Biochemist: The starting design is a 66-residue minibinder against histidyl-tRNA synthetase from Bacteroidota, possibly a single domain of it.

Target: MRFRRLTEEEFAAVEPEFVKFLSSQGLDAPEWQKVKSENPHMVEYLLDEFSTFFWESTTSRITFLERHTDEDRWVFKFSESRAKVFRLIHKKDGGDPDVYRGEKEFPEEARGREIFLLLEQGLLPCTEDRHKELDKLF

Starting design: NSYFSDEESAELARKAKEARQKKALKEAEEMLANGEITEEEFDEAYEEILYGNAEGSLEERAESFQ

A model of the two together, with the target as the first chain:
């Protein structure tokens, strides 16, 4: 599977979006409660469909991801079929950091999965106001 | 067809990660309190949950870059 099902905690955190998704499928709250009690196959289908919709919709809008720890800083920049990476590694002795750069190509249809895997590794999308600053790293 | 704006997508991805992280931290705290793990094991789990560097998988994924 290209993505995964949202966990219970993730569903709870984005519940308003799930409710909107159910409405787009023609289900209001009473109908959803009825489906939950009477049709477990439909419940599984809707959870999977929403999870796919969620990851596809979010990853399609992401271009920069970053993760900053005491040990290192990671920044990824995505185009339609290429990603560039910047990594800075802090030295414990306070010396000059190590800097690494790289790039990778992928089919356009794989872009969402590439970004999803980084989200799973703890990277987060950058806010739009950071895009200009981060672009200077590449 | 993009249902979310750029800002909504970033916010929703952040909410999803925070939910996973909060639950993982709560579970680790309970395991420490119940004696199921040691303080050393908790410190390792805490860093793994907070910084995502256990398993080493980000470094391994980055090896595919040139």
């Amino acid at each position: 599977m290209r993505f995964r099902r949202l966990t219970e905690e993730e569903f709870a955190a984005v519940e308003p979006e799930f409710v909107k998704f159910l409405s787009s499928q023609g289900l209001d709250a009473p109908e959803w409660q009825k489906v939950k009690s009477e049709n477990p196959h439909m419940v599984e289908y809707l959870l999977d469909e929403f999870s796919t919709f969620f990851w596809e919709s979010t990853t399609s809008r992401i271009t920069f991801l970053e993760r900053h720890t005491d040990e290192d800083r990671w920044v990824f920049k995505f185009s339609e079929s290429r990603a560039k990476v910047f990594r800075l590694i802090h030295k414990k002795d306070g010396g000059d950091p190590d800097v690494y750069r790289g790039e990778k190509e992928f089919p356009e249809e794989a872009r969402g999965r590439e970004i999803f895997l980084l989200l799973e590794q703890g990277l987060l999308p950058c806010t739009e106001d950071r895009h200009k600053e981060l672009d200077k790293l590449f | 067809n993009s249902y979310f704006s750029d800002e909504e997508s970033a916010e929703l991805a952040r909410k999803a990660k925070e939910a996973r992280q909060k639950k993982a931290l709560k579970e680790a705290e309970e395991m420490l309190a119940n004696g199921e793990i040691t303080e050393e094991e908790f410190d390792e789990a805490y860093e793994e949950i907070l910084y995502g560097n256990a398993e080493g998988s980000l470094e391994e994924r980055a090896e595919s870059f040139q």

How does the binder sit?

Structural biologist: Its Phe4 lies against target Phe53 and Thr58, and helix 1 runs from target Arg61 to Glu9 and Glu10. Helix 3 rests Leu58 and Phe65 on the target's strands, around Trp74, Phe76 and Val85. All structures and effects here are computed predictions, plausible but untested.

Biochemist: What does the mutation G56K do?

Structural biologist: Predicted binding is essentially unchanged. Neither glycine nor lysine at this loop position keeps a steady hold on the target, and the starting sequence remains our working design.

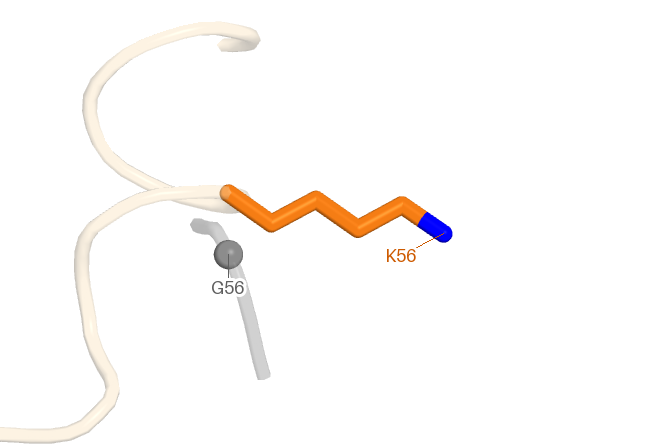
G56K, with the old side chain gray and the new one orange; target residues, blue in other close-ups, are too distant to appear. Here and below, any dashes link polar atoms that lie close in one sampled model; some don't hold up in repeat predictions, and the text doesn't count them.

Biochemist: And R20K with E59I?

Structural biologist: That pair is predicted to diminish binding. In helix 1, Lys20 loses arginine's salt bridge to target Glu10; in helix 3, Ile59 loses glutamate's bridge to target Arg87 and only grazes Trp74. Either loss could be responsible.

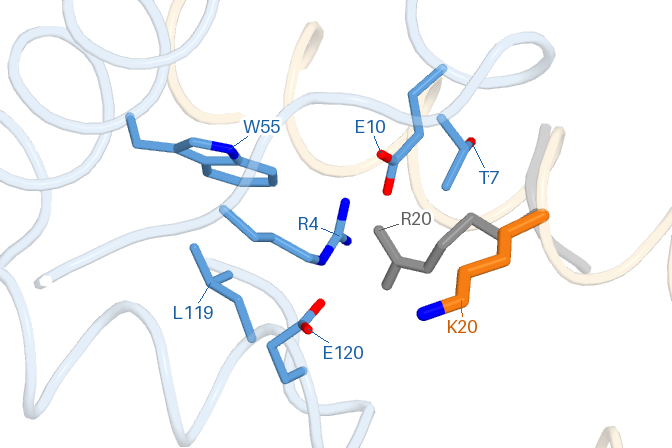
R20K near target Arg4, Glu10 and Glu120.

Biochemist: What about K15V?

Structural biologist: It is predicted to diminish binding sharply. Valine rests against target Ala13, which lysine hardly reaches, so the contacts don't explain the drop. Perhaps a beta-branched side chain suits helix 1 poorly.

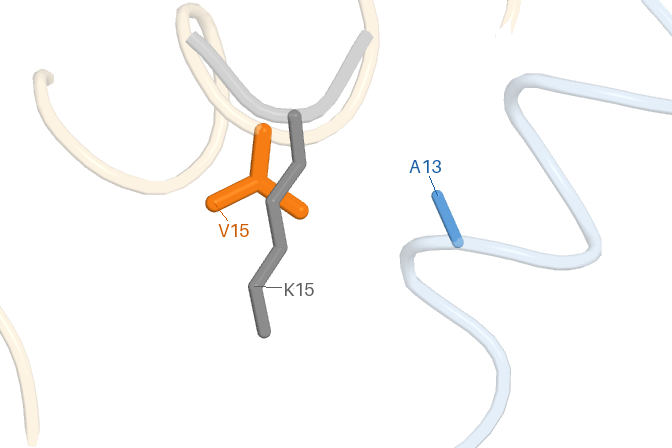
K15V beside target Ala13.

Biochemist: How does A10L fare?

Structural biologist: Diminished binding is the prediction. Leucine keeps alanine's contact with target Pro125 and adds Ile62, but binder Phe4, Ala13 and Tyr51 lose contacts. The extra bulk may nudge helix 1 out of place.

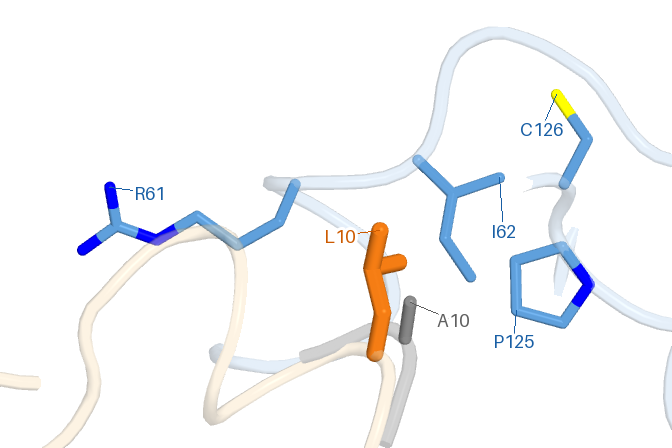
A10L with target Arg61, Ile62 and Pro125.

Biochemist: And S5D?

Structural biologist: Modelled binding holds steady. Like serine, aspartate in this loop only brushes target Arg61, so its charge forms no salt bridge. The mutation isn't kept.

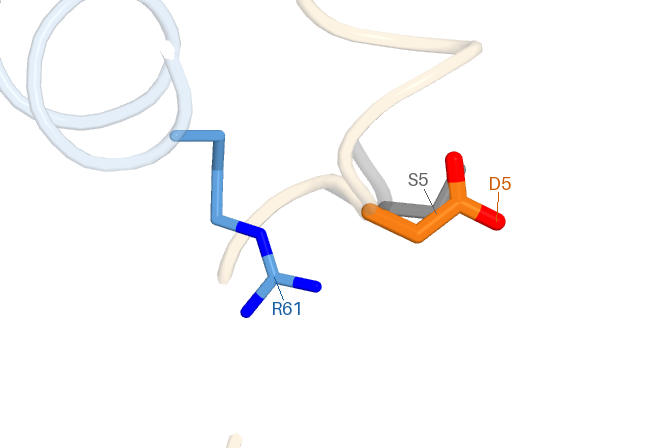
S5D near target Arg61.

Biochemist: What happens with A19K plus S64E?

Structural biologist: Binding is predicted to diminish greatly. Originally, Ala19 lies against target Glu9 and Ser64 hydrogen-bonds to target Lys104. The new charges look complementary, but the variant can't be placed reliably, leaving no contacts to explain the result.

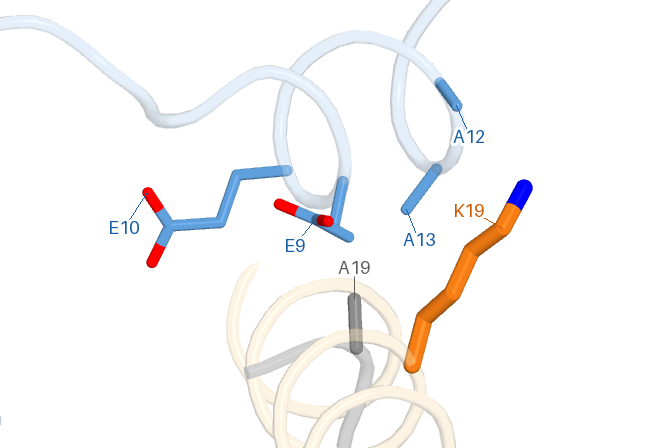
A19K near target Glu9 and Glu10.

Biochemist: How about K23M with Y51W?

Structural biologist: Together they are expected to diminish binding. Met23 still touches target Glu9 but cannot make lysine's salt bridge, while Trp51 in helix 2 meets target Thr69 as tyrosine does. The missing bridge is a plausible cause, though the two effects aren't separated.

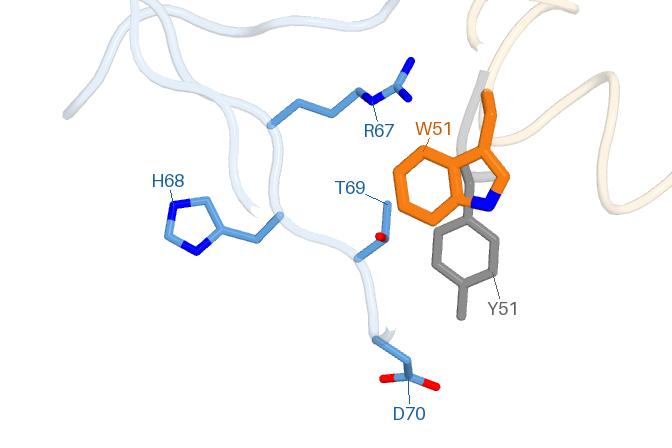
Y51W with target Arg67, His68, Thr69 and Asp70.

Biochemist: And A16R with S64E?

Structural biologist: This variant is predicted to diminish binding severely. It has no dependable docked position. Ala16 normally sits against target Glu10, where arginine might not fit, but S64E is shared with the earlier poorly placed variant and is also suspect.

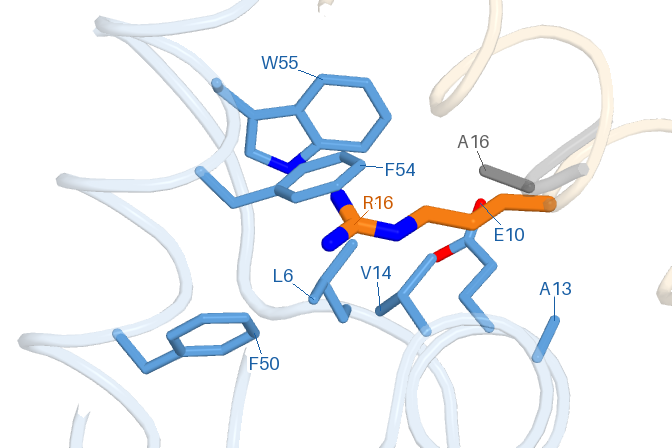
A16R, overlaid on the earlier design's pose, among target Glu10, Val14 and Phe54.

Biochemist: What do K17F and F65L do together?

Structural biologist: They leave predicted binding about level. Phe17 stays against target Gly122 and Leu124, without lysine's hydrogen bond to the Gly122 backbone. Leu65 keeps target Val85 and reaches Tyr100, but gives up ring contacts including Phe76 and Ala83. A gain and a loss might cancel; neither mutation is kept.

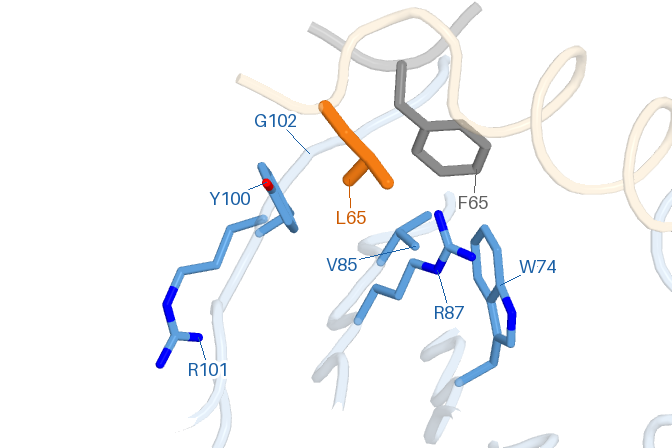
F65L, with the old binder overlaid on the new pose, near target Val85, Tyr100 and Gly102.

Biochemist: And K23D?

Structural biologist: Predicted binding diminishes. Aspartate gains a hydrogen bond to target Thr7, but puts a negative charge beside target Glu9, lysine's salt-bridge partner. Along with the methionine variant, this suggests a preference for positive charge here.

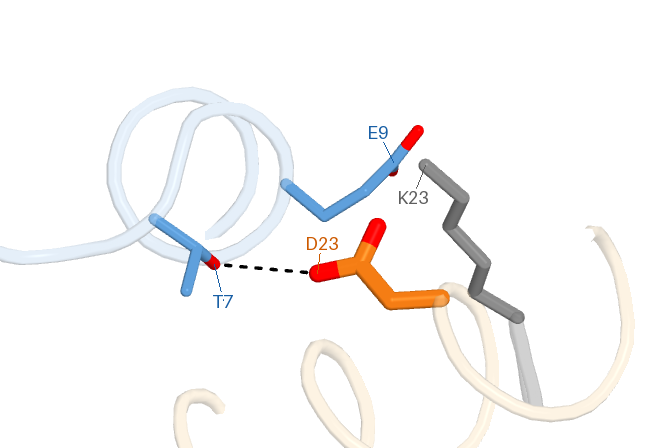
K23D beside target Thr7 and Glu9.

Biochemist: What about K17F with R61I?

Structural biologist: The pair is predicted to boost binding. Binder Arg61 touches target Leu117, whereas isoleucine also reaches Leu118 and Gln121, plausibly a better match for that greasy patch. Phe17 again lies on target Gly122 and Leu124 without the hydrogen bond. Neither mutation is tested alone, and both enter the working design.

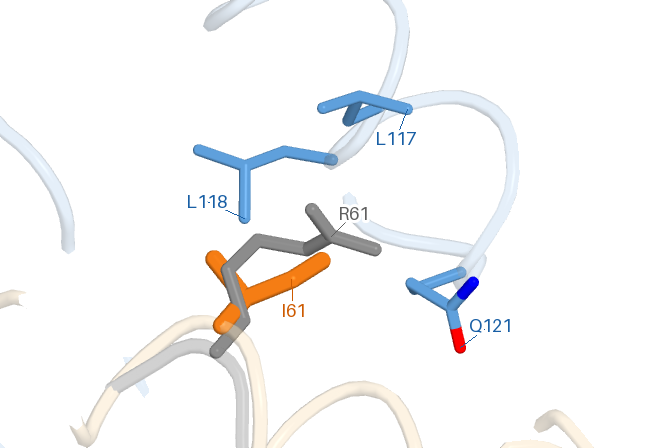
R61I with target Leu117, Leu118 and Gln121.

Biochemist: On that background, what does A62W do?

Structural biologist: No appreciable change in binding is predicted. Alanine touches only target Trp74, while tryptophan also spreads over Val85, Arg87, Tyr100 and Arg101. Binder Leu58 loses target Phe76, however, which may offset the gain. The working design keeps alanine.

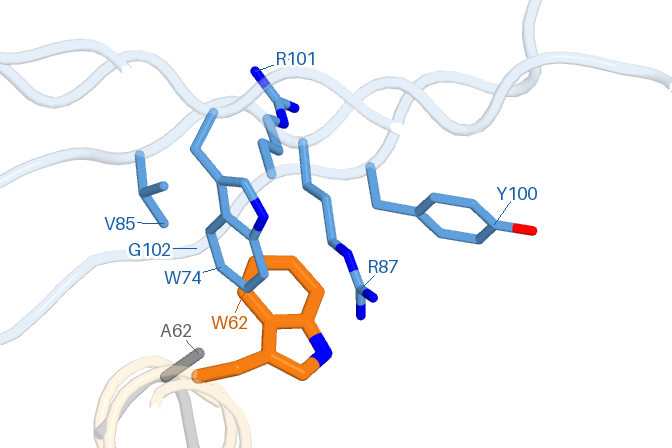
A62W among target Trp74, Val85, Arg87 and Tyr100.

Biochemist: And L12Y together with A62W?

Structural biologist: This combination is predicted to boost binding, and both mutations join the working design. Tyr12 keeps leucine's contacts with target Val14, Glu17 and Phe54, loses Thr58, and adds a hydrogen bond to Glu17. Trp62 covers the same surface as before. Since A62W alone changes little, tyrosine probably makes the difference, by itself or in concert with tryptophan.

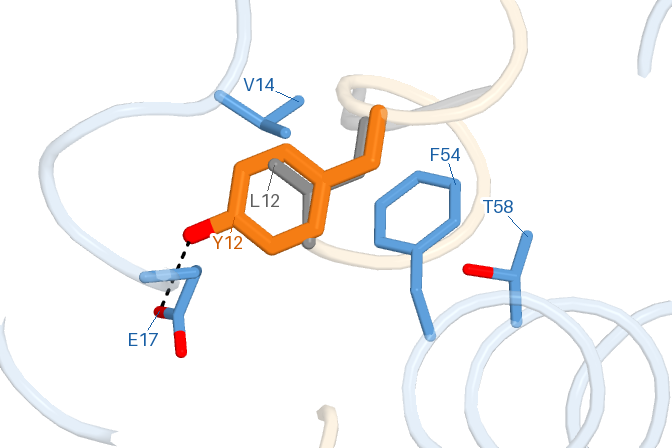
L12Y with target Val14, Glu17, Phe54 and Thr58.

Biochemist: How do G52S and F65E fare?

Structural biologist: They diminish computed binding. In the loop, Ser52 gains a hydrogen bond to the backbone of target Glu120 and closer contact with Gln121. Glu65 forms a salt bridge with target Lys104, but sits near Glu114 and abandons the ring's contacts with Phe76, Ala83 and Val85. Losing that nonpolar cover may outweigh the polar gains, though either mutation could contribute.

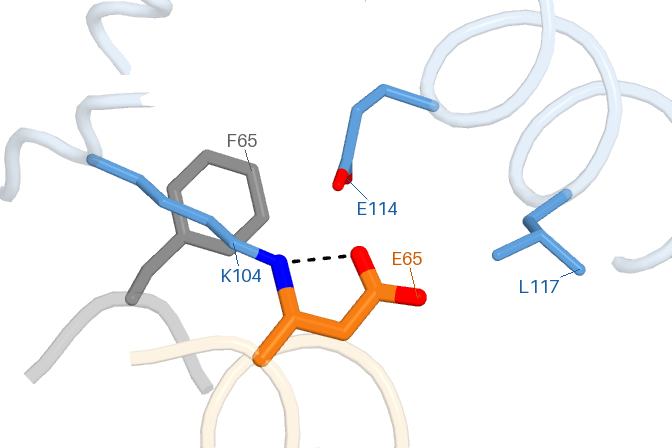
F65E, with the old binder overlaid on the new pose, near target Lys104, Glu114 and Leu117.

Biochemist: What about F4L with A19K?

Structural biologist: Greatly diminished binding is predicted, with no trustworthy placement of the binder. In the working design, Phe4 nestles against target Phe53, Phe54 and Thr58, and Ala19 against target Glu9. Leucine may fill the aromatic site poorly, but A19K also appears in an earlier steep drop, so the cause is unresolved.

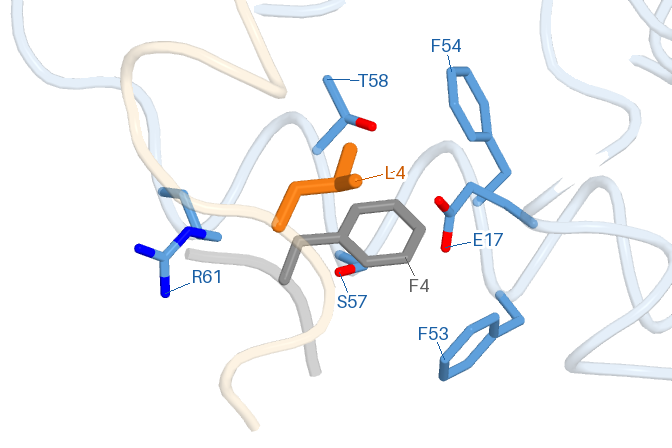
F4L among target Phe53, Phe54, Ser57 and Thr58.

Biochemist: And G56K in the current working design?

Structural biologist: Here it is predicted to boost binding strongly, and it is kept. Glycine has no stable contact, whereas Lys56 lies against target Leu117 and hydrogen-bonds through its backbone to target Gln121, despite the like charge of Lys104 nearby. Binder Arg20 also gains a hydrogen bond to the backbone of target Glu120. Since G56K is neutral in the starting design, the intervening mutations may position this loop differently.

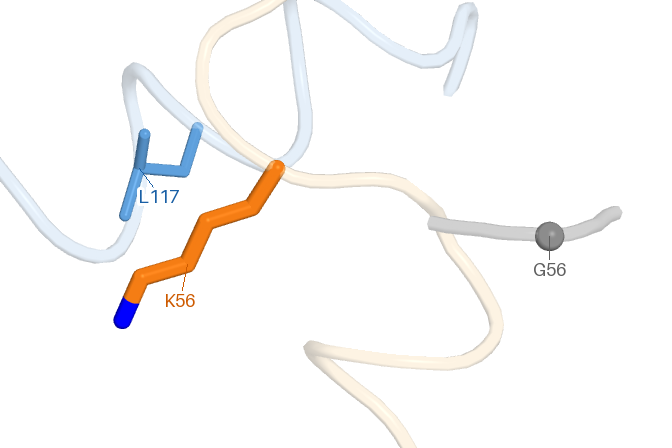
G56K, with the old binder overlaid on the new pose, beside target Leu117.

Biochemist: Which design comes out best overall?

Structural biologist: That one, carrying L12Y, K17F, G56K, R61I and A62W. It is predicted to bind far better than the start, with a confidently modelled interface.

Final design: NSYFSDEESAEYARKAFEARQKKALKEAEEMLANGEITEEEFDEAYEEILYGNAEKSLEEIWESFQ

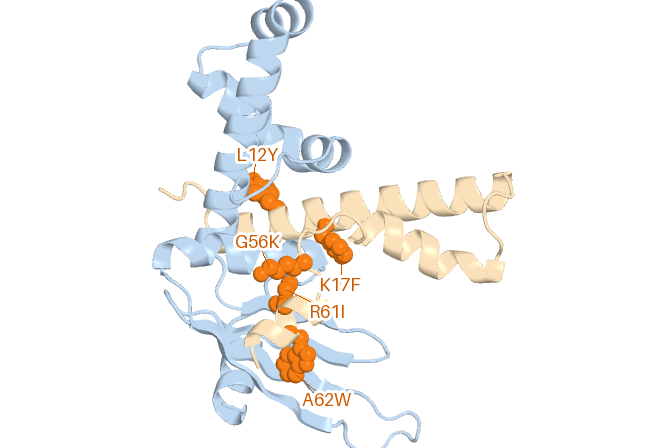
The final complex, with the target pale blue, the binder pale orange and side chains that differ from the start as orange spheres.

Biochemist: So what does this target want from a binder?

Structural biologist: The predictions favor nonpolar contact edged with salt bridges. Near the binder's N-terminus, that means aromatic Phe4 and Tyr12 around target Phe54, with tyrosine hydrogen-bonding to Glu17. Along helix 1, they favor small residues at 10 and possibly 16 and 19, accept Phe17 on target Leu124, and prefer Arg20 and Lys23 facing target Glu10 and Glu9.

In helix 3, the favored arrangement has Ile61 on target Leu117 and Leu118, hydrophobic Leu58, Trp62 and Phe65 across the strands, and Glu59 paired with target Arg87. In that setting, lysine is preferred to glycine at loop position 56.

The predictions disfavor valine at 15, leucine at 10 and aspartate at 23. With less certainty, because the mutations come in pairs, they also argue against shrinking Phe4, removing the salt bridges at 20 and 59, or putting charges at 16, 19, 64 or 65, even where an opposite charge on the target lies close by.